Side-chain edits in a minibinder against a helix-turn-helix DNA binding domain protein

Target sequence: MKSTGETISQTVENLLAIRVSEDRESLAGSTVRKVYTKKLSELADHLGVSDAYLPRKIKAGSWDAKEIDQLADFFEMWPGDFVPGPGDEKME

Starting binder sequence: SIKERIIRSFLQELRKIAEGDGDAEDSLAWFIFLLKQLFRSTDLTPEEREEAKEEAREYWRILERKARRDGVDDEFIDEKKEEFEEAIA

Predicted starting complex, target first:
């Protein structure tokens, strides 16, 4: 059974991967790892945490309401997009 | 839903890579990166997984053909093809 924190972290990783791919052309000649590292650092700066701390937050799934708001702002989404809503039944 | 949007976004990026004018060897690496994220880190239903496989195979065929045409080493392409099949298995 996946916790809410684990679900949020999975969504973050997927959104980061998409943004990394979207940025690849503007960073011509950069490897996947270089672009990913840069995007991860941008998110860490947005959240106000160190580059080293962010991967630990993602792995632990340790997200509070303020951080969920910051994620939503960074990815241009709604905070409710990161948390399962009451209207979502047991989707397969 | 957010999951459906994420799946669509992954598949759109895979299409852009396959159809784009980027270096073919680099394109192979980017394609596999995103493919693995989609199939290993997105909670796909069986129906979503099968639909994504069919679409990803279509884009892979385009990219593989381009890579061989552009002279990318066949052994490298075959290695990436194995990674492709493993990721969608």
């Amino acid at each position: 059974m996946k916790s809410t924190g684990e679900t949020i972290s999975q969504t973050v990783e997927n959104l980061l991967a998409i943004r990394v791919s979207e940025d690849r052309e503007s960073l011509a000649g950069s490897t996947v790892r270089k672009v990913y590292t840069k995007k991860l650092s941008e998110l860490a700066d947005h959240l106000g945490v160190s580059d080293a701390y962010l991967p630990r937050k993602i792995k632990a799934g340790s997200w509070d309401a303020k951080e969920i708001d910051q994620l939503a702002d960074f990815f241009e989404m709604w905070p409710g997009d990161f948390v399962p809503g009451p209207g979502d039944e047991k989707m397969e | 839903s957010i999951k459906e949007r994420i799946i669509r976004s992954f598949l759109q990026e895979l299409r852009k890579i396959a159809e784009g004018d980027g270096d073919a060897e680099d394109s192979l690496a980017w394609f596999i990166f995103l493919l693995k994220q989609l199939f290993r880190s997105t909670d796909l239903t069986p129906e979503e997984r099968e639909e994504a496989k069919e679409e990803a195979r279509e884009y892979w065929r385009i990219l593989e053909r381009k890579a061989r045409r552009d002279g990318v080493d066949d052994e490298f392409i075959d290695e990436k093809k194995e990674e492709f099949e493993e990721a969608i298995a």

The target is a helix-turn-helix DNA binding domain protein from unclassified Caudoviricetes, possibly one domain of a longer chain. The site is largely helical, with a nonpolar patch at target Ala17, Ile18, Val20 and Val32, bordered by target Gln10 and Asn14 at one end and target Ser21 and Arg24 at the other. The 89-residue binder meets it with its first two helices and the loop after helix 2. All structures here are modeled, and every effect on binding is predicted rather than measured.

Each variant is built from and compared with the reference, the best design up to that point. Residues belong to the binder unless marked as the target's.

The first variant combines p.Ser9Val, p.Ala29Val and p.Gln37Asp, and predicted binding is reduced. The valines keep the contacts of the residues they replace, against target Ile18 and, faintly, target Val32. In helix 2, Asp37 still rests on target Ala17 but lacks the hydrogen bond Gln37 makes to target Asn14, and the Ser41 backbone loses the same partner. These losses may contribute, although no edit is isolated.

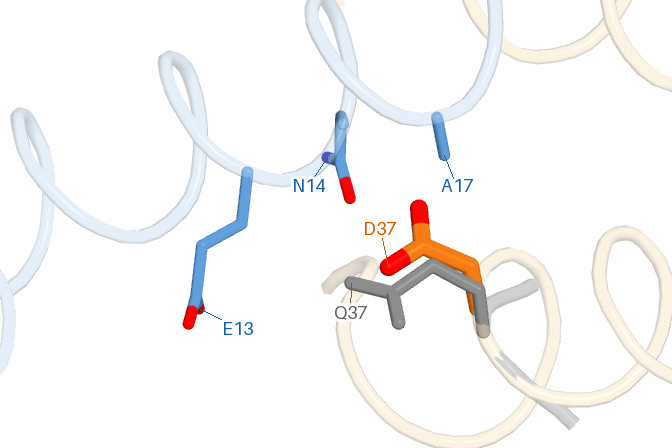
The p.Gln37Asp edit near target Glu13, Asn14 and Ala17, with the old side chain gray, the new one orange and target residues blue. Here and below, any dashes link polar atoms that lie close in one sampled model; the text goes by what most predictions agree on, which may be fewer bonds.

With p.Ile6Val, p.Glu13Ile and p.Phe33Met, predicted binding is greatly reduced. The variant cannot be placed reliably on the target, so its contacts are unknown. In the reference, Ile6 lies against target Asn14 and Leu15, and Phe33 against target Ala17 and Val32. Glu13, in helix 1, forms a hydrogen bond to target Ser21 and a salt bridge to target Arg24, neither of which an isoleucine side chain can supply.

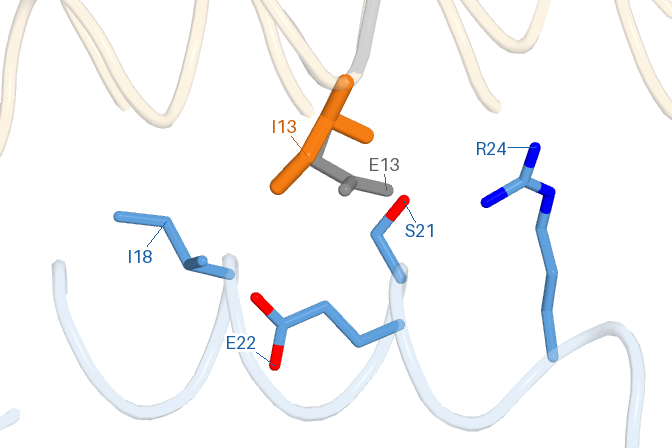
The p.Glu13Ile edit overlaid on the reference pose, with target Ile18, Ser21, Glu22 and Arg24.

Combining p.Glu13Arg, p.Lys16Gln and p.Ser41Ala reduces predicted binding. Arg13 touches target Ser21 and Glu22 but makes neither of the glutamate's polar interactions. Target Arg24 also loses contact with positions 16 and 17, and Ala41 keeps the backbone hydrogen bond to target Gln10 but not to target Asn14. Reversing a charge beside target Arg24 is plausibly part of the cost.

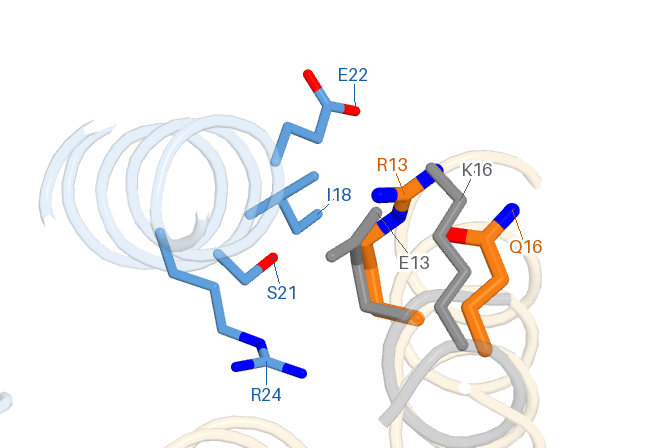
The p.Glu13Arg and p.Lys16Gln edits beside target Ile18, Ser21, Glu22 and Arg24.

A variant carrying p.Phe10Gly, p.Glu13Gln and p.Ser41Gly has sharply reduced predicted binding. Phe10 covers target Asn14, Ala17 and Ile18 from helix 1, whereas Gly10 only grazes the last. Gln13 lacks the glutamate's hydrogen bond and salt bridge, and Gly41 loses both backbone bonds to the target. Lost packing, lost polar contacts and glycine's poor helix propensity could all contribute.

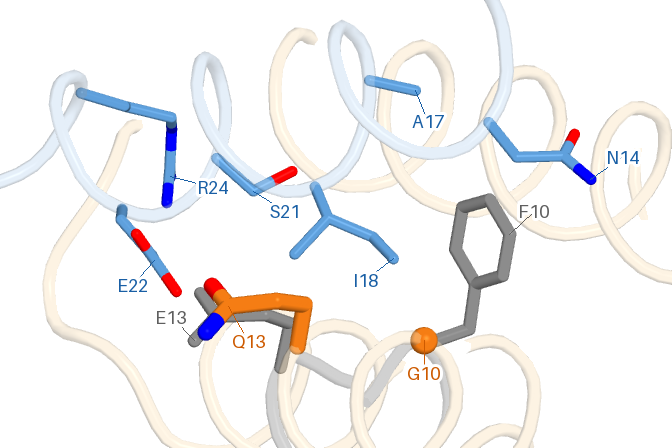
The p.Glu13Gln and p.Phe10Gly edits with target Asn14, Ala17, Ile18, Ser21, Glu22 and Arg24.

On its own, p.Phe33Leu reduces predicted binding. The ring in helix 2 spans target Ala17 and Val32, but leucine reaches only the valine, and nearby Trp30 loses target Val35. Nonpolar character alone appears insufficient here, perhaps because the patch needs the breadth of a ring.

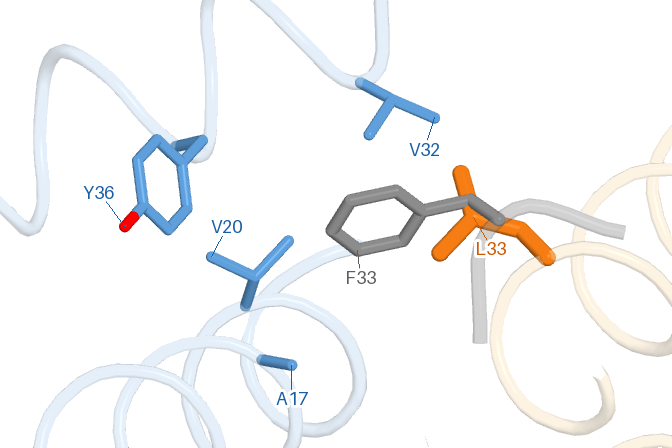
The p.Phe33Leu edit among target Ala17, Val20, Val32 and Tyr36.

With the single edit p.Trp30Leu, predicted binding is improved. Trp30, in helix 2, contacts target Val20, Ser21, Arg24, Val32 and Val35, while Leu30 sits against target Ser21, Arg24 and Leu27. Ile17 loses target Arg24, but Phe33 gains target Val20 and Tyr36, suggesting that a smaller neighbor lets its ring settle further into the nonpolar patch. This variant becomes the reference.

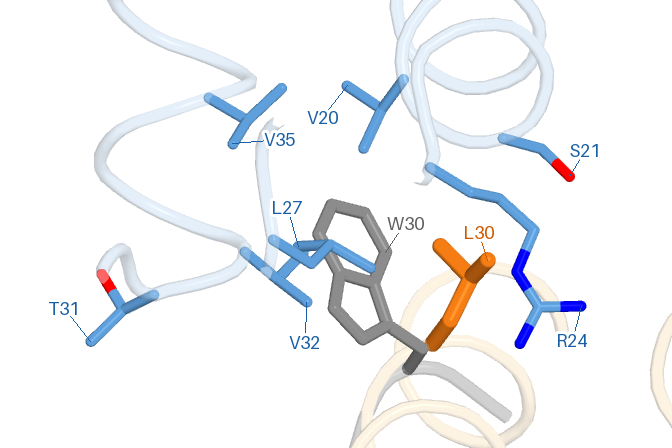
The p.Trp30Leu edit with target Val20, Ser21, Arg24, Leu27, Val32 and Val35.

Together, p.Ile2Glu, p.Leu30Gly and p.Ser41Tyr greatly reduce predicted binding. No dependable bound arrangement emerges, so any explanation rests on the old contacts. The edits put a charge where Ile2 meets target Met77, remove the side chain facing target Ser21, Arg24 and Leu27, and add bulk where the loop bonds to target Gln10.

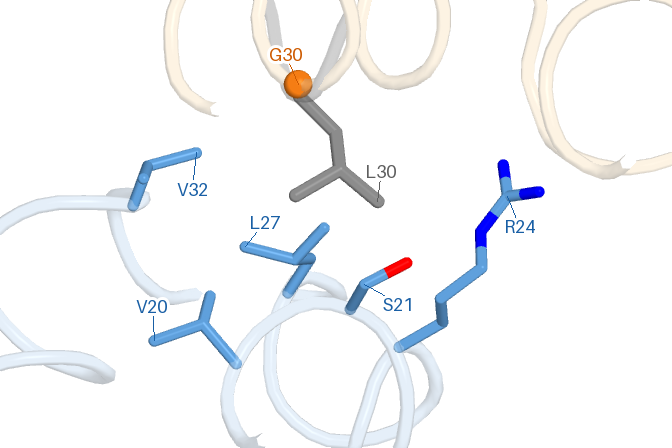
The p.Leu30Gly edit overlaid on the reference pose, with target Val20, Ser21, Arg24, Leu27 and Val32.

The combination of p.Ile6Val, p.Leu30Ile and p.Gln37Lys improves predicted binding. Val6 keeps target Asn14 while giving up target Thr11 and Leu15, and Ile30 keeps target Arg24 and Leu27 while leaving target Ser21. Lys37 stays on target Ala17, though neither it nor Thr42 now bonds to target Asn14. Meanwhile, Ile2 gains target Thr11, and Lys16 lies against target Arg24 despite their like charges. These contacts do not readily explain the gain. All three edits carry forward into the new reference.

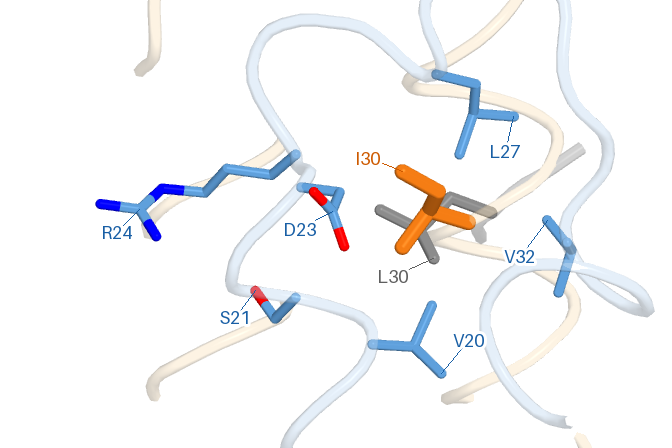
The p.Leu30Ile edit with target Val20, Ser21, Asp23, Arg24, Leu27 and Val32.

Introducing p.Ser9Arg leaves predicted binding greatly reduced. Ser9, in helix 1, only brushes target Ile18, whereas arginine lies against it and forms a salt bridge with target Glu22. However, Glu13 now sits near that same negative charge, Lys16 leaves target Arg24, and Asp23 loses its backbone hydrogen bond with target Glu25. The local gain may come at the price of shifting the binder away from the target's loop.

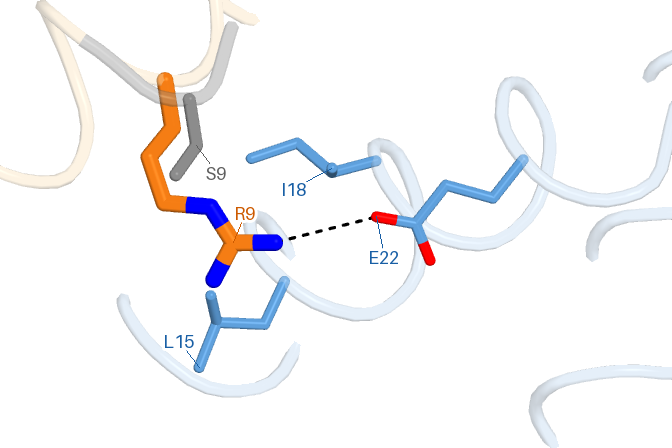
The p.Ser9Arg edit near target Leu15, Ile18 and Glu22.

For p.Ile30Leu, predicted binding is strongly reduced. Leucine retains target Arg24 and Leu27 and adds target Ser21 and Val32, yet Lys16 and Ile17 both lose target Arg24, and Glu13 approaches target Glu22. This reversal isolates the value of isoleucine in the current background. Its branching close to the backbone may seat the helices better, even though it touches less of the target.

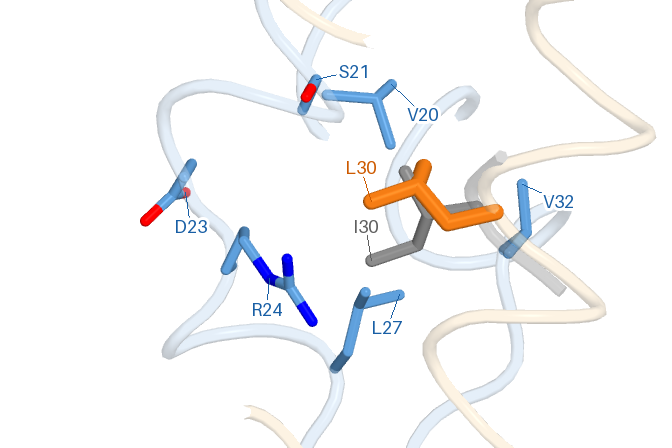
The p.Ile30Leu edit with target Val20, Ser21, Asp23, Arg24, Leu27 and Val32.

When p.Ser9Arg, p.Phe10Met and p.Thr42Val are combined, predicted binding is greatly reduced. Arg9 again pairs with target Glu22, Met10 misses target Ala17, and Val42, like threonine, only skims target Gln10 and Asn14. Since p.Ser9Arg is very costly alone, the effects of the other two edits remain unclear.

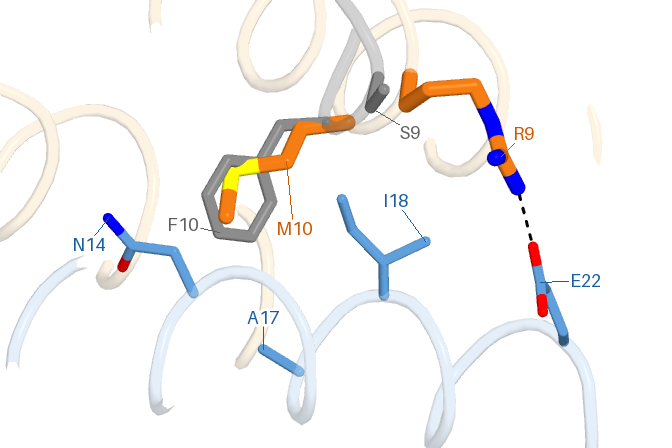
The p.Phe10Met and p.Ser9Arg edits beside target Asn14, Ala17, Ile18 and Glu22.

The edit p.Gly22Glu, in the loop between helices 1 and 2, sharply reduces predicted binding. Glycine scarcely reaches target Arg24 and Glu25. Glutamate presses against both, forming a salt bridge with the first but bringing like charge close to the second. Lys16 also loses target Arg24, and Phe10 loses target Ala17. Repulsion, or the loss of glycine's backbone freedom, may outweigh the new bridge.

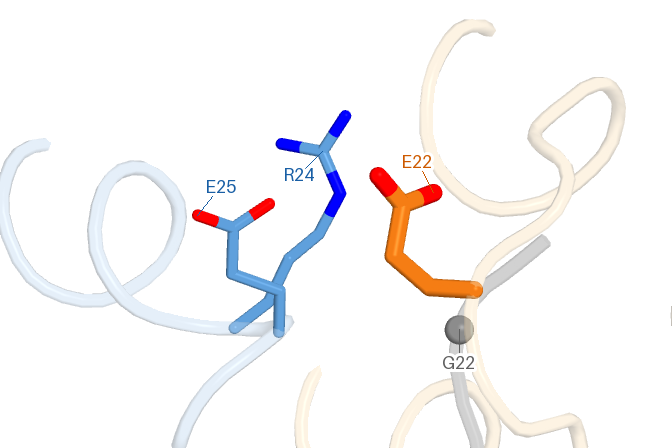
The p.Gly22Glu edit facing target Arg24 and Glu25.

With p.Phe10Met, p.Ser41Gly and p.Lys66Arg, predicted binding is greatly reduced. Met10 again keeps target Asn14 and Ile18 but not target Ala17, Gly41 keeps only the bond to target Gln10, and Asp23 loses its bond to target Glu25. Position 66, in helix 3, has no lasting target contact with either side chain, making the two interface edits the likelier causes.

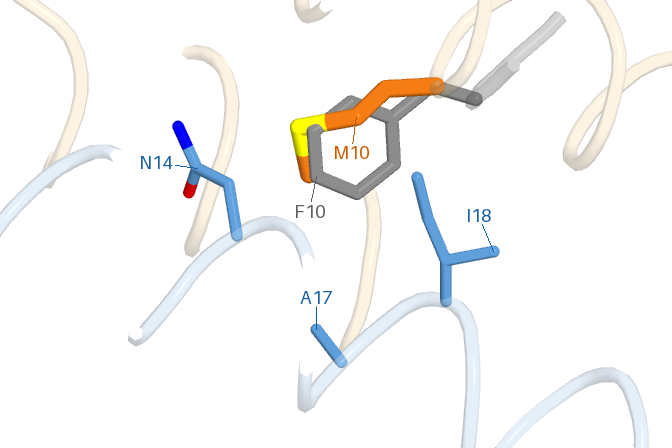
The p.Phe10Met edit against target Asn14, Ala17 and Ile18.

A variant with p.Asp23Glu, p.Leu34Tyr and p.Lys37Arg shows a large reduction in predicted binding. Its position on the target is too uncertain to assign contacts. In the reference, Asp23 bonds backbone to backbone with target Glu25, and both Leu34 and Lys37 rest on target Ala17. Larger side chains might crowd that close approach.

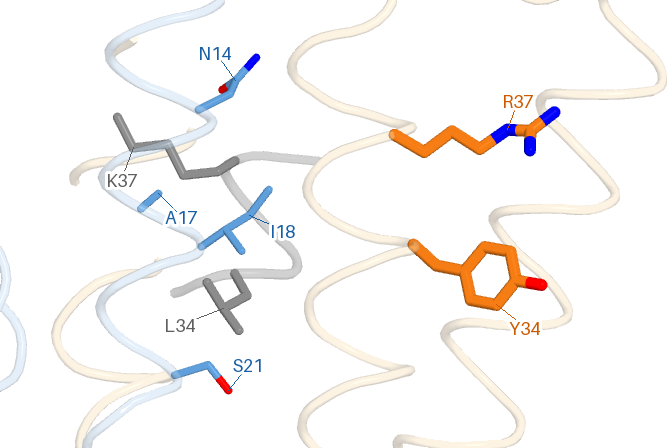
The p.Leu34Tyr and p.Lys37Arg edits overlaid on the reference pose, with target Asn14, Ala17, Ile18 and Ser21.

Made alone, p.Ser41Gly greatly reduces predicted binding. The contacts do not explain this: the backbone bonds to target Gln10 and Asn14 persist, and Thr42 gains one to the latter. One possibility is that glycine makes the loop too flexible.

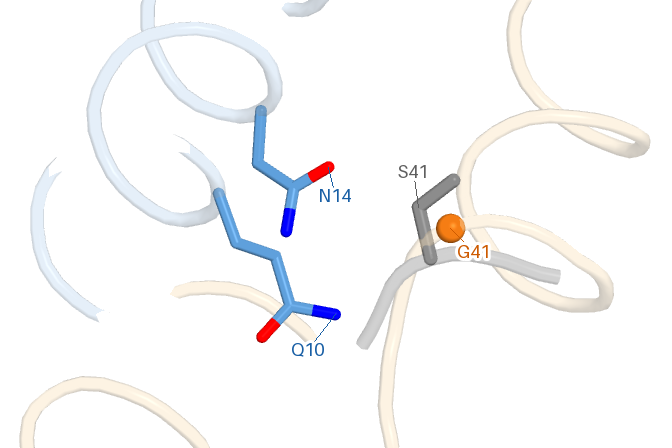
The p.Ser41Gly edit beside target Gln10 and Asn14.

Following p.Arg5Lys, p.Lys16Asp and p.Lys37Tyr, predicted binding is strongly reduced. Lys5 preserves the salt bridge to target Asp81, and Tyr37 touches target Glu13 as well as target Ala17. Asp16, despite its complementary charge, hardly reaches target Arg24. Asp23 and Asp26 lose their hydrogen bonds to the backbone of target Glu25 and Leu27, respectively, suggesting a poorer fit along that loop, though no single edit can be blamed.

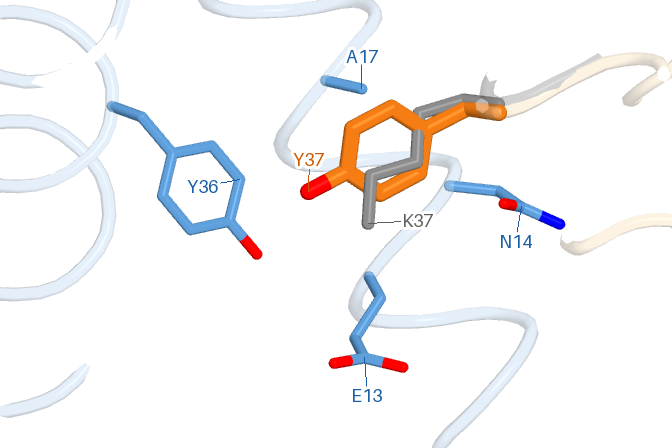
The p.Lys37Tyr edit near target Glu13, Asn14, Ala17 and Tyr36.

The best design overall differs from the start by p.Ile6Val, p.Trp30Ile and p.Gln37Lys. Its predicted binding is greatly improved over the start, and its interface is modeled with confidence.

Final binder sequence: SIKERVIRSFLQELRKIAEGDGDAEDSLAIFIFLLKKLFRSTDLTPEEREEAKEEAREYWRILERKARRDGVDDEFIDEKKEEFEEAIA

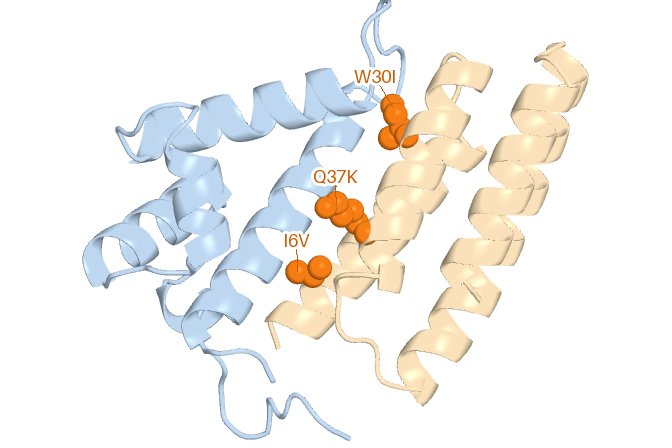
The whole final complex, with the target pale blue, the binder pale orange and side chains that differ from the start as orange spheres.

The predictions favor a nonpolar center built on two aromatic rings, Phe10 over target Asn14, Ala17 and Ile18, and Phe33 over target Ala17, Val20, Val32 and Tyr36, with Leu34 alongside. Only Phe33 among these is tested alone. Position 30 does best with a medium-sized aliphatic side chain against target Arg24 and Leu27, with isoleucine preferred to leucine and leucine to tryptophan. Val6 and Lys37 fit this arrangement, but their individual value is unresolved.

Around that center, the favored design keeps nonpolar Ile2 on target Thr11 and Met77, a positive charge at position 5 for target Asp81, and Glu13 hydrogen-bonded to target Ser21. Lys16, Ile17, Asp23 and Asp26 hold the target's loop from Arg24 to Leu27. At the other end, the Ser41 backbone bonds to target Gln10 and Asn14, and Asp43 pairs with target Lys2. The predictions argue most directly against arginine at position 9, glutamate at 22, leucine at 33 and glycine at 41, and they favor preserving the fit along the target's loop over adding a salt bridge that disturbs it.